# Nanobody edits against a 2Fe-2S ferredoxin-type protein

The starting design is a 120-residue nanobody (VHH) modelled against a 2Fe-2S ferredoxin-type domain-containing protein. All structures and changes in binding described here are computed, not measured.

Target: MTDIRRADVLDPEAPDTADPRIVVIDRDGEHHRLDWEPDQSLMEVLRDNGLPILASCGGTASCATCHVFLDPQVTAELGERSEDEQELLEETESFDTARSRLSCQVERSTALDGITVTLAPEE

Starting design: EVQLVESGGGLVQAGGSLRLSCAASGFTVSTYPMYWYRQAPGKEREWVAAIYLSDTTSYADSVKGRFTISRDNSKNTVYLQMNSLKPEDTAVYYCNVDALDDSGRLRDYWGQGTQVTVSS

Co-folded model of the target and the binder:
């Protein structure tokens, strides 16, 4: 019992280099640190934690109400957006080729551990 | 009112270094992710570097190991240290943030850009 590490004692102002939780910046500029479970899409994480994400089409990529911004390096690693996703995003005023995704189209993977997600402006 | 003003661009020989600055007003640089983009003549704007609230950073593959993004919260300023510059780095460099406007809505803001020219 003498080798007790306080692995979960974190400086609240410093990053946890092993922390897989995501940080979400909502449209009011508030920061939320959320757990992302293996069986949730990113849209489901946001919705289930009470964030104001409108999934008007229910996650079918038929609308752009779940638009978020992701880290550009991660976005490139996720691969190309589908033609439907691309067309919906291109119609938004806030579309950014480097960062934009529909959160309903983003499944959990280790590449997404620790990322920051920003909710795109309402349109 | 949110404003971003880039500076520090110029003409430099290949292999040289420059430090770009992005002075921010209307918000606190530590409360939002901050980005550098660049646009070369006739090309689309491309992402270069990001810094997040945790000071975690990320970089485009083309600049990784040569460029370093940082911020100084006391000066409300974000920097891009560019080392080992190549002619391919020639571009206008832009600072970017998504921050609240005066009405409390998140908006996308860009600076005016600063020209970096790397001669061979």
């Amino acid at each position: 019992m003498t080798d007790i590490r306080r692995a979960d004692v974190l400086d609240p102002e410093a990053p946890d280099t092993a922390d897989p939780r995501i940080v979400v910046i909502d449209r009011d500029g508030e920061h939320h640190r959320l757990d992302w479970e293996p069986d949730q899409s990113l849209m489901e994480v946001l919705r289930d934690n009470g964030l104001p994400i409108l999934a008007s089409c229910g996650g079918t990529a038929s609308c752009a109400t779940c638009h978020v911004f992701l880290d550009p390096q991660v976005t490139a690693e996720l691969g190309e957006r589908s033609e439907d996703e691309q067309e919906l995003l291109e119609e938004t005023e806030s579309f950014d080729t480097a960062r934009s995704r529909l959160s309903c189209q983003v499944e959990r993977s280790t590449a997404l551990d620790g990322i920051t997600v920003t909710l795109a402006p309402e349109e | 009112e949110v404003q971003l003003v880039e500076s520090g661009g110029g003409l430099v020989q290949a292999g040289g270094s420059l430090r770009l600055s992005c002075a921010a007003s209307g918000f606190t640089v530590s409360t939002y992710p901050m980005y550098w983009y660049r646009q070369a003549p006739g090309k689309e704007r491309e992402w270069v570097a990001a810094i997040y609230l945790s000071d975690t950073t990320s970089y485009a593959d083309s600049v990784k190991g040569r460029f370093t993004i940082s911020r100084d919260n006391s000066k409300n300023t974000v920097y891009l240290q560019m080392n080992s510059l190549k002619p391919e780095d020639t571009a206008v460099y832009y600072c970017n943030v998504d921050a609240l406007d005066d009405s409390g809505r998140l908006r996308d803001y860009w600076g005016q850009g600063t020209q970096v020219t790397v001669s061979s």

Numbering runs sequentially along each chain rather than following an antibody scheme. The binder's CDR1 lies against target Ile25, His31, Pro72 and Arg99, and CDR2 meets target His31, Asp71, Gln73 and Thr116. CDR3 reaches target Asp28 and Arg99. In the framework, binder Trp47 rests on target Pro72 and Gln73, while binder Tyr37 hydrogen-bonds to target Asp96 and Arg99.

Each step edits the current lead, initially the starting design, and is compared with it.

## Step 1: L100F, L106I, D108I

All three edits are in CDR3. Leu100 rests against target Asp28, Leu106 grazes target Arg27, Thr118, Leu119 and Pro121, and Asp108 brushes target Arg99.

The combination is predicted to reduce affinity sharply and is dropped. The variant cannot be placed reliably on the target, so its contacts are unknown. Losing a negative charge near an arginine may contribute.

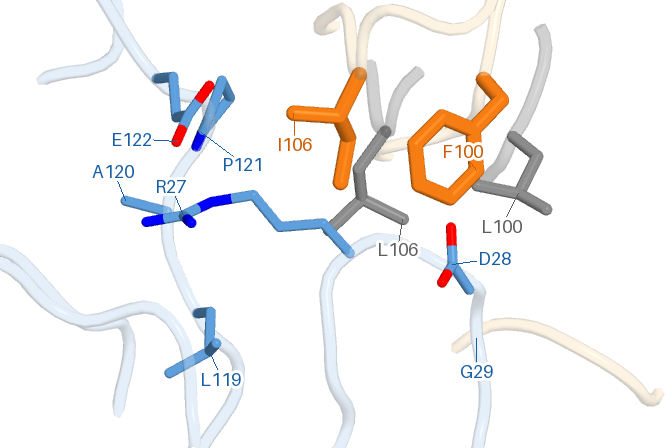
L106I and L100F near target Arg27, Asp28 and Pro121, with old side chains gray, new ones orange and target residues blue. The close-ups each come from a single predicted structure, whose polar contacts are dashed; the text goes by what most predictions agree on, which may be fewer bonds.

## Step 2: Y52W, N96D, D108G

Tyr52 in CDR2 hydrogen-bonds to target Asp71 and lies against both it and Thr116. Asn96 and Asp108 in CDR3 only skim target Arg99.

This binder should bind less avidly than the current lead, by prediction, and is set aside. No dependable pose emerges. Tryptophan may be too bulky here, and glycine may loosen CDR3.

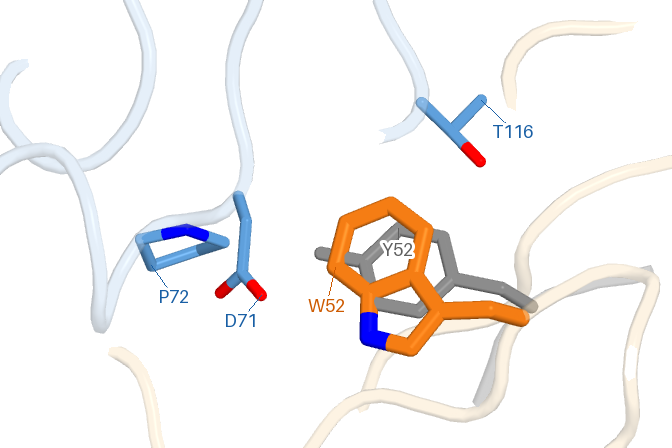
Y52W beside target Asp71, Pro72 and Thr116.

## Step 3: L100N, L106V, D108Y

Leu100, which leans on target Asp28, turns polar. Leu106, loosely touching the target around Pro121, shrinks, and Asp108, near target Arg99, becomes aromatic.

The predicted binding outlook is strongly negative, so the starting design stays. The pose is uncertain, and contacts cannot explain the result.

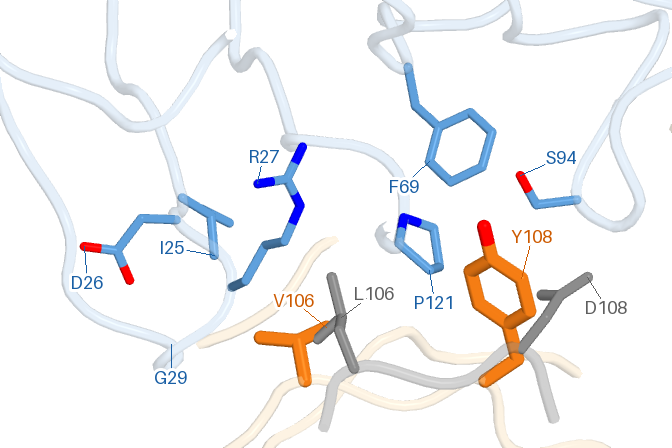
L106V and D108Y with target Arg27, Phe69 and Pro121.

## Step 4: Y52F, S54E, T57I

In CDR2, Tyr52 loses the hydroxyl that bonds to target Asp71. Neither Ser54 nor Thr57 has a lasting target contact.

The modelled interface is plausibly much more stable, and all three edits enter the current lead. Phe52 still lies against target Asp71 and Thr116, Glu54 forms a salt bridge with target Arg33, and Ile57 makes no persistent contact. Binder Leu53 gains target Ile25 and Thr116, and binder Tyr59 gains a backbone hydrogen bond to target Gln73, while binder Tyr37 loses its bond to target Arg99. The new charge pair and a closer CDR2 fit probably help, though no edit is tested alone.

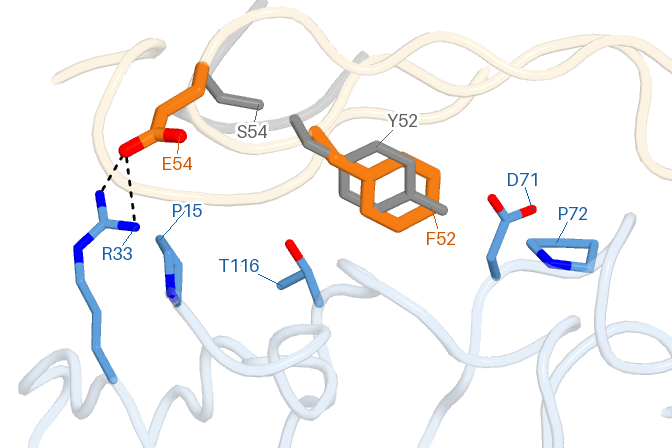
Y52F and S54E with target Arg33, Asp71 and Thr116.

## Step 5: T31V, F52H, Y59V

Thr31 in CDR1 and Tyr59 in CDR2 make backbone hydrogen bonds to target His31 and Gln73, respectively. Phe52 spans target Asp71 and Thr116.

These edits are computed to lower affinity substantially and are not kept. Both backbone bonds survive with valine. His52 touches and hydrogen-bonds to target Asp71 but loses Thr116, suggesting that a polar bond may not make up for lost ring packing.

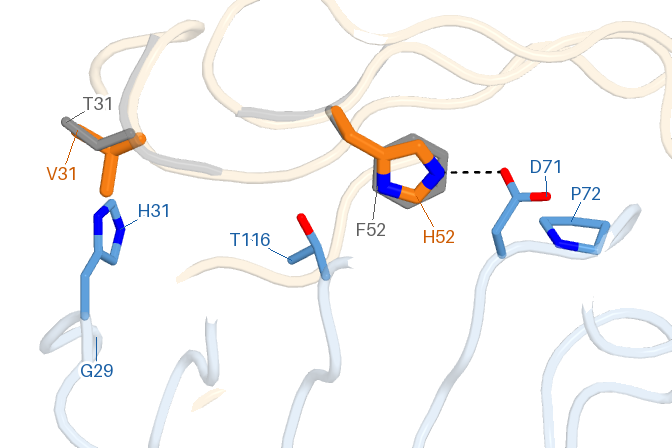
F52H and T31V with target His31, Asp71 and Thr116.

## Step 6: Y32N, P33S, F52N

Three ring-bearing residues become small and polar. In CDR1, Tyr32 grazes target Gly29 and Pro33 sits on target Ile25. Phe52 covers target Asp71 and Thr116.

This binder is expected to bind far less avidly, leaving the current lead unchanged. It has no well-defined pose. The edits plausibly remove nonpolar cover from the target's strands, along with proline's rigidity.

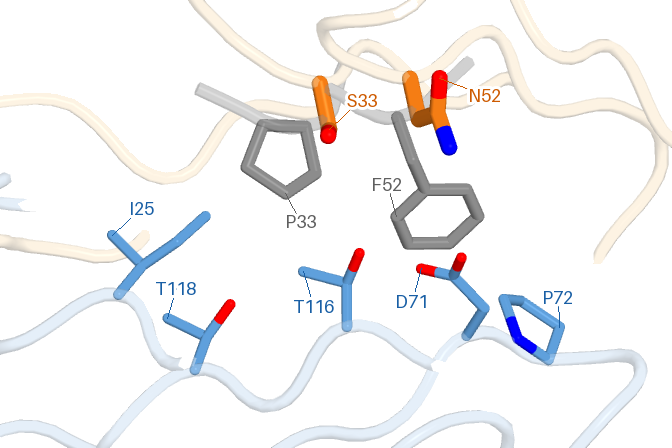
F52N and P33S with target Ile25, Asp71 and Thr116.

## Step 7: P33S, F52N, L100A

Pro33, on target Ile25, and Phe52, on target Asp71 and Thr116, again turn polar. Leu100, against target Asp28 and Gly29 in the current lead, is shortened.

The computed binding outlook is strongly unfavorable, and the edits are discarded. Placement is again unreliable. Sparing binder Tyr32 brings no rescue, which casts suspicion on the shared pair without clearing L100A.

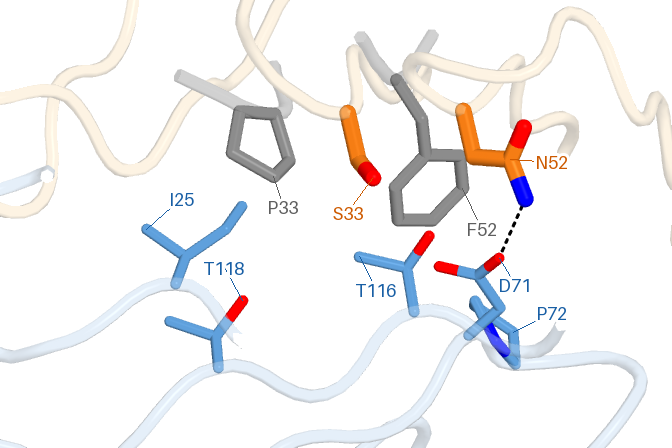
F52N and P33S near target Ile25, Pro72 and Thr116.

## Step 8: S58T, L100F, R105Y

Ser58 in CDR2 hydrogen-bonds to target Asp71 and touches Gln73. In CDR3, Leu100 meets target Asp28 and Gly29, and Arg105 forms a salt bridge with target Glu122.

The predicted interface is plausibly far less stable, so the current lead stands. No trustworthy pose results. Added bulk at binder position 58 or 100 could crowd the target, and tyrosine cannot keep the salt bridge.

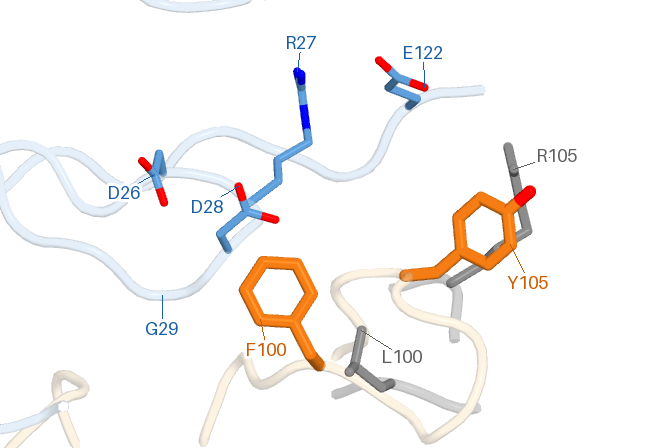
L100F and R105Y with target Asp28, Gly29 and Glu122.

## Step 9: T31N, P33S, D108A

Thr31 bonds through its backbone to target His31, and Pro33 contacts target Ile25. In the current lead, Asp108 forms a salt bridge with target Arg99.

The set is predicted to weaken affinity greatly and is rejected. The complex cannot be modelled with confidence. Removing both the proline ring and the charge partner for target Arg99 is a possible cause.

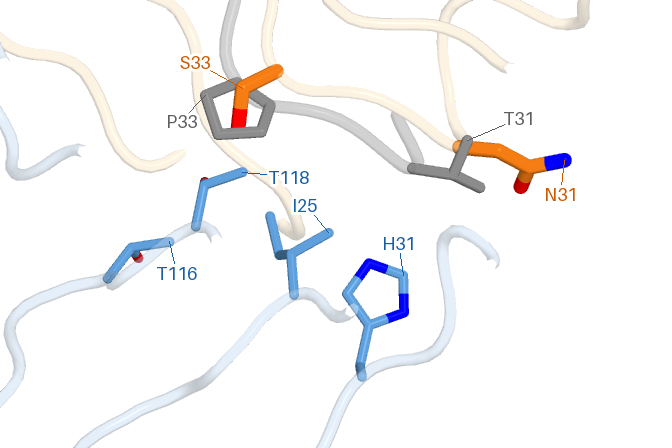
T31N and P33S with target Ile25 and His31.

## Step 10: G104T, R105E, L106Y

In CDR3, Gly104 skims target Arg27 and Asp28, Arg105 pairs with target Glu122, and Leu106 leans on target Arg27.

This binder is predicted to bind more avidly and becomes the current lead. Tyr106 lies against target Arg27 and Pro121 and hydrogen-bonds to the backbone of target Leu119. Thr104 and Glu105 have no lasting contacts. Elsewhere, binder Tyr32 settles on target Gly29 as binder Leu100 leaves it, and binder Arg45 pairs with target Asp96. Tyrosine's broad ring and hydroxyl seem the likeliest source of the gain, which comes despite the lost Glu122 bridge.

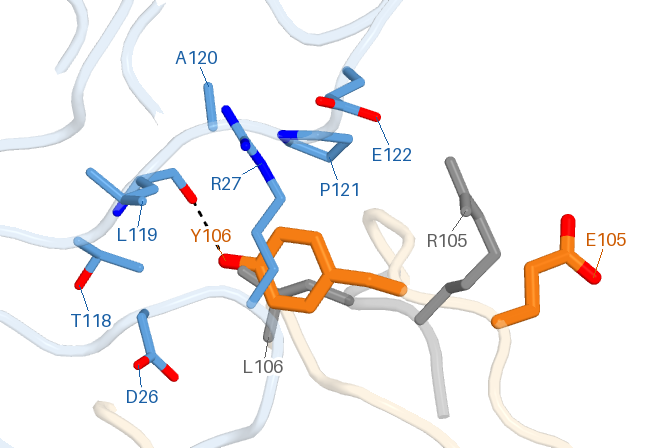
L106Y and R105E with target Arg27, Leu119, Pro121 and Glu122.

## Step 11: P33R, F52L, L53I

Pro33 rests on target Ile25, Phe52 on target Asp71 and Thr116, and Leu53 on target Ile25 and His31.

The modelled binding outlook is very poor, and nothing carries forward. The variant finds no convincing pose. A long, charged arginine probably suits target Ile25 badly, although the CDR2 edits may also matter.

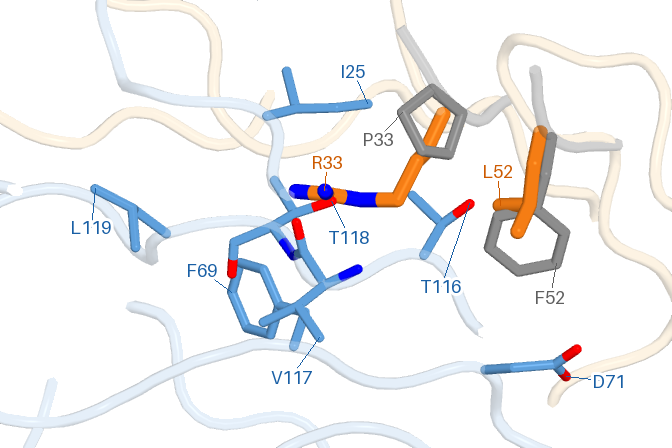
P33R and F52L laid onto the earlier design's pose, near target Ile25, Asp71 and Thr116.

## Step 12: F52R, Y59A, R107I

Phe52 lies across target Asp71 and Thr116, Tyr59 makes a backbone bond to target Gln73, and Arg107 in CDR3 brushes target Pro121.

The computed interface is plausibly much less stable, so the current lead remains. The pose is unresolved. Arginine could in principle pair with target Asp71, but may fit poorly in the space the ring occupies.

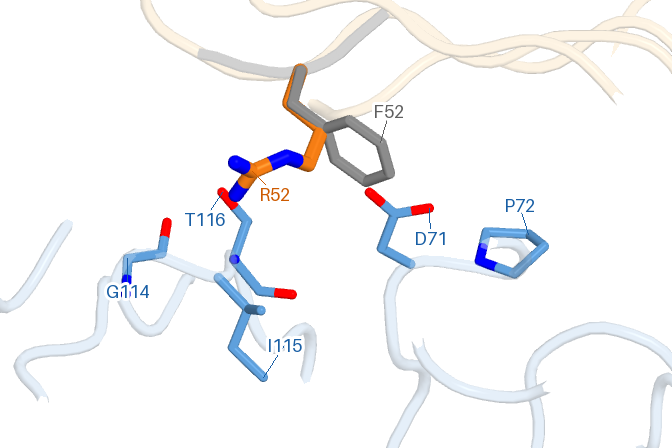
F52R laid onto the earlier design's pose, beside target Asp71, Pro72 and Thr116.

## Step 13: P33R, L53I, L100I

Pro33, on target Ile25, becomes charged. Leu53, on target Ile25 and His31, and Leu100, on target Asp28, each branch closer to the backbone.

A large loss of affinity is predicted, and the edits are dropped. There is no reliable pose even with binder Phe52 intact. P33R is the most drastic chemical change, but it is not isolated.

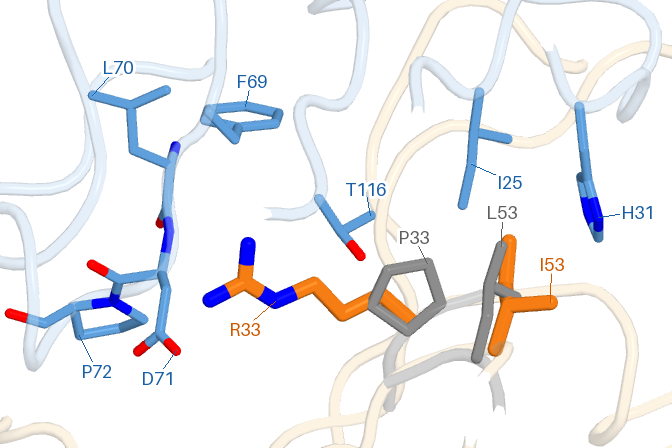
P33R and L53I laid onto the earlier design's pose, near target Ile25 and His31.

## Step 14: F52R, S58R, D98Q

Phe52 contacts target Asp71 and Thr116, while Ser58 bonds to target Asp71 and touches Gln73. Asp98 in CDR3 lies against target Phe69 and forms a salt bridge with Arg99.

This binder is expected to bind much less avidly and is set aside. It adopts a different pose: Arg52 pairs with target Asp48, Arg58 hydrogen-bonds to target Asn49, and Gln98 touches target Arg47. The two long arginines may not fit the original site.

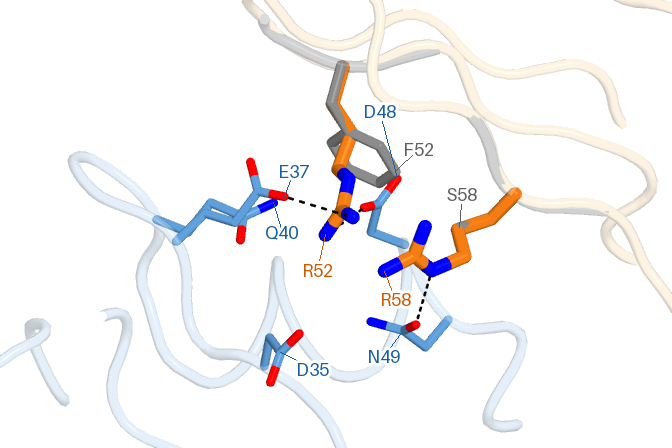
F52R and S58R, with the old binder laid onto the new pose, near target Asp48 and Asn49.

## Step 15: D98L, T104G, E105R

Asp98, against target Phe69 and paired with Arg99, becomes nonpolar. Thr104 and Glu105, neither in lasting contact with the target, revert to their starting identities.

The predicted binding outlook is positive, and this variant becomes the current lead. Leu98 nestles against target Phe69, Thr118 and Pro121, while Gly104 and Arg105 make no persistent contacts. The target loses salt bridges to binder Asp98 and Arg45. Filling a largely nonpolar patch probably outweighs those losses, though the reversions could contribute.

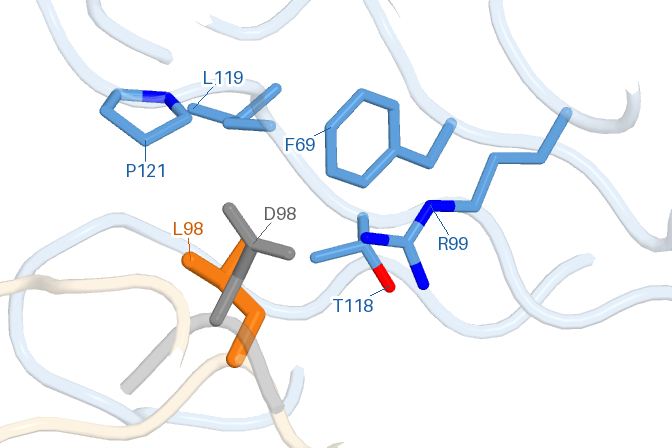
D98L with target Phe69, Arg99, Thr118 and Pro121.

## Step 16: T31F, F52L, L53I

Thr31 makes its backbone bond to target His31. Phe52 covers target Asp71 and Thr116, and Leu53 touches target Ile25, His31 and Thr116.

The modelled interface is plausibly far less stable, and the edits are not kept. Phe31 retains the backbone bond, Ile53 adds target Val23, and binder Tyr37 regains its bond to target Arg99. However, Leu52 loses target Thr116, and binder Tyr59 loses its bond to target Gln73. As in step 5, CDR2 may sit less well without the phenyl ring.

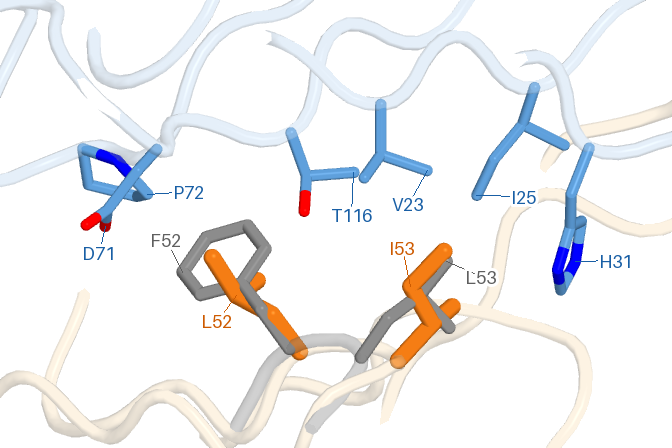
L53I and F52L with target Val23, Ile25, Asp71 and Thr116.

## Step 17: Y35F, F52Y, L53H

Tyr35 in CDR1, against target Pro72 and Arg99, loses its hydroxyl. Phe52, on target Asp71 and Thr116, regains one. Leu53, on target Ile25, His31 and Thr116, turns polar.

These edits are computed to reduce affinity markedly, so the current lead holds. No credible pose appears. The starting design accommodates Tyr52, so suspicion leans toward Y35F or the polar histidine beside target Ile25.

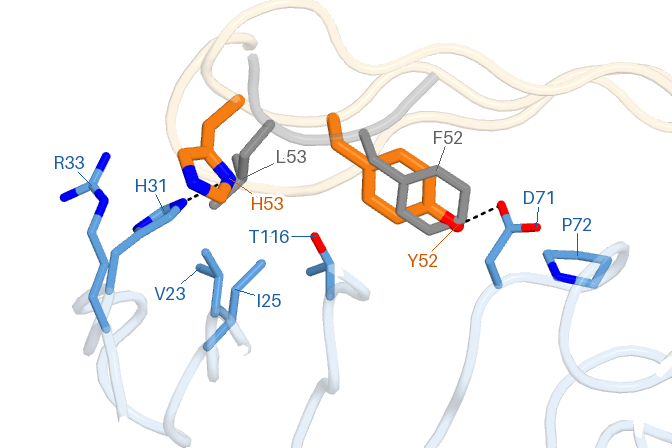
L53H and F52Y with target Ile25, His31, Asp71 and Thr116.

## Final design and what the predictions favor

The best design comes from step 15 and differs from the start by Y52F, S54E, T57I, D98L and L106Y. Its interface is confidently modelled, and it is predicted to bind far better than the starting design.

Final design: EVQLVESGGGLVQAGGSLRLSCAASGFTVSTYPMYWYRQAPGKEREWVAAIFLEDTISYADSVKGRFTISRDNSKNTVYLQMNSLKPEDTAVYYCNVLALDDSGRYRDYWGQGTQVTVSS

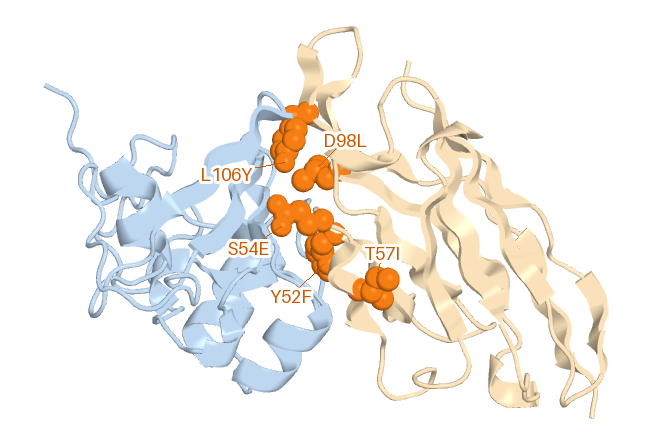
The whole final complex, with the target pale blue, the binder pale orange and side chains that differ from the start as orange spheres.

The predictions favor nonpolar cover across the target's strands: binder Pro33 and Leu53 on target Ile25, Phe52 spanning target Asp71 and Thr116, and Leu98 against target Phe69, Thr118 and Pro121. Binder Tyr35 and Trp47 cover target Pro72, and Tyr106 combines ring packing with a hydrogen bond to the backbone of target Leu119.

Around these, the favored polar partners are binder Glu54 for target Arg33, Ser58 for target Asp71, Tyr37 for target Asp96, and Asn96 and Asp108 for target Arg99. Binder positions 31 and 59 bond through their backbones. Salt bridges from binder positions 98 and 105 appear dispensable.

The predictions discourage serine or arginine at binder position 33, moving away from phenylalanine at 52, and replacing Leu53, Leu100 or Asp108. Because every edit comes with others, these cautions are inferences from combinations.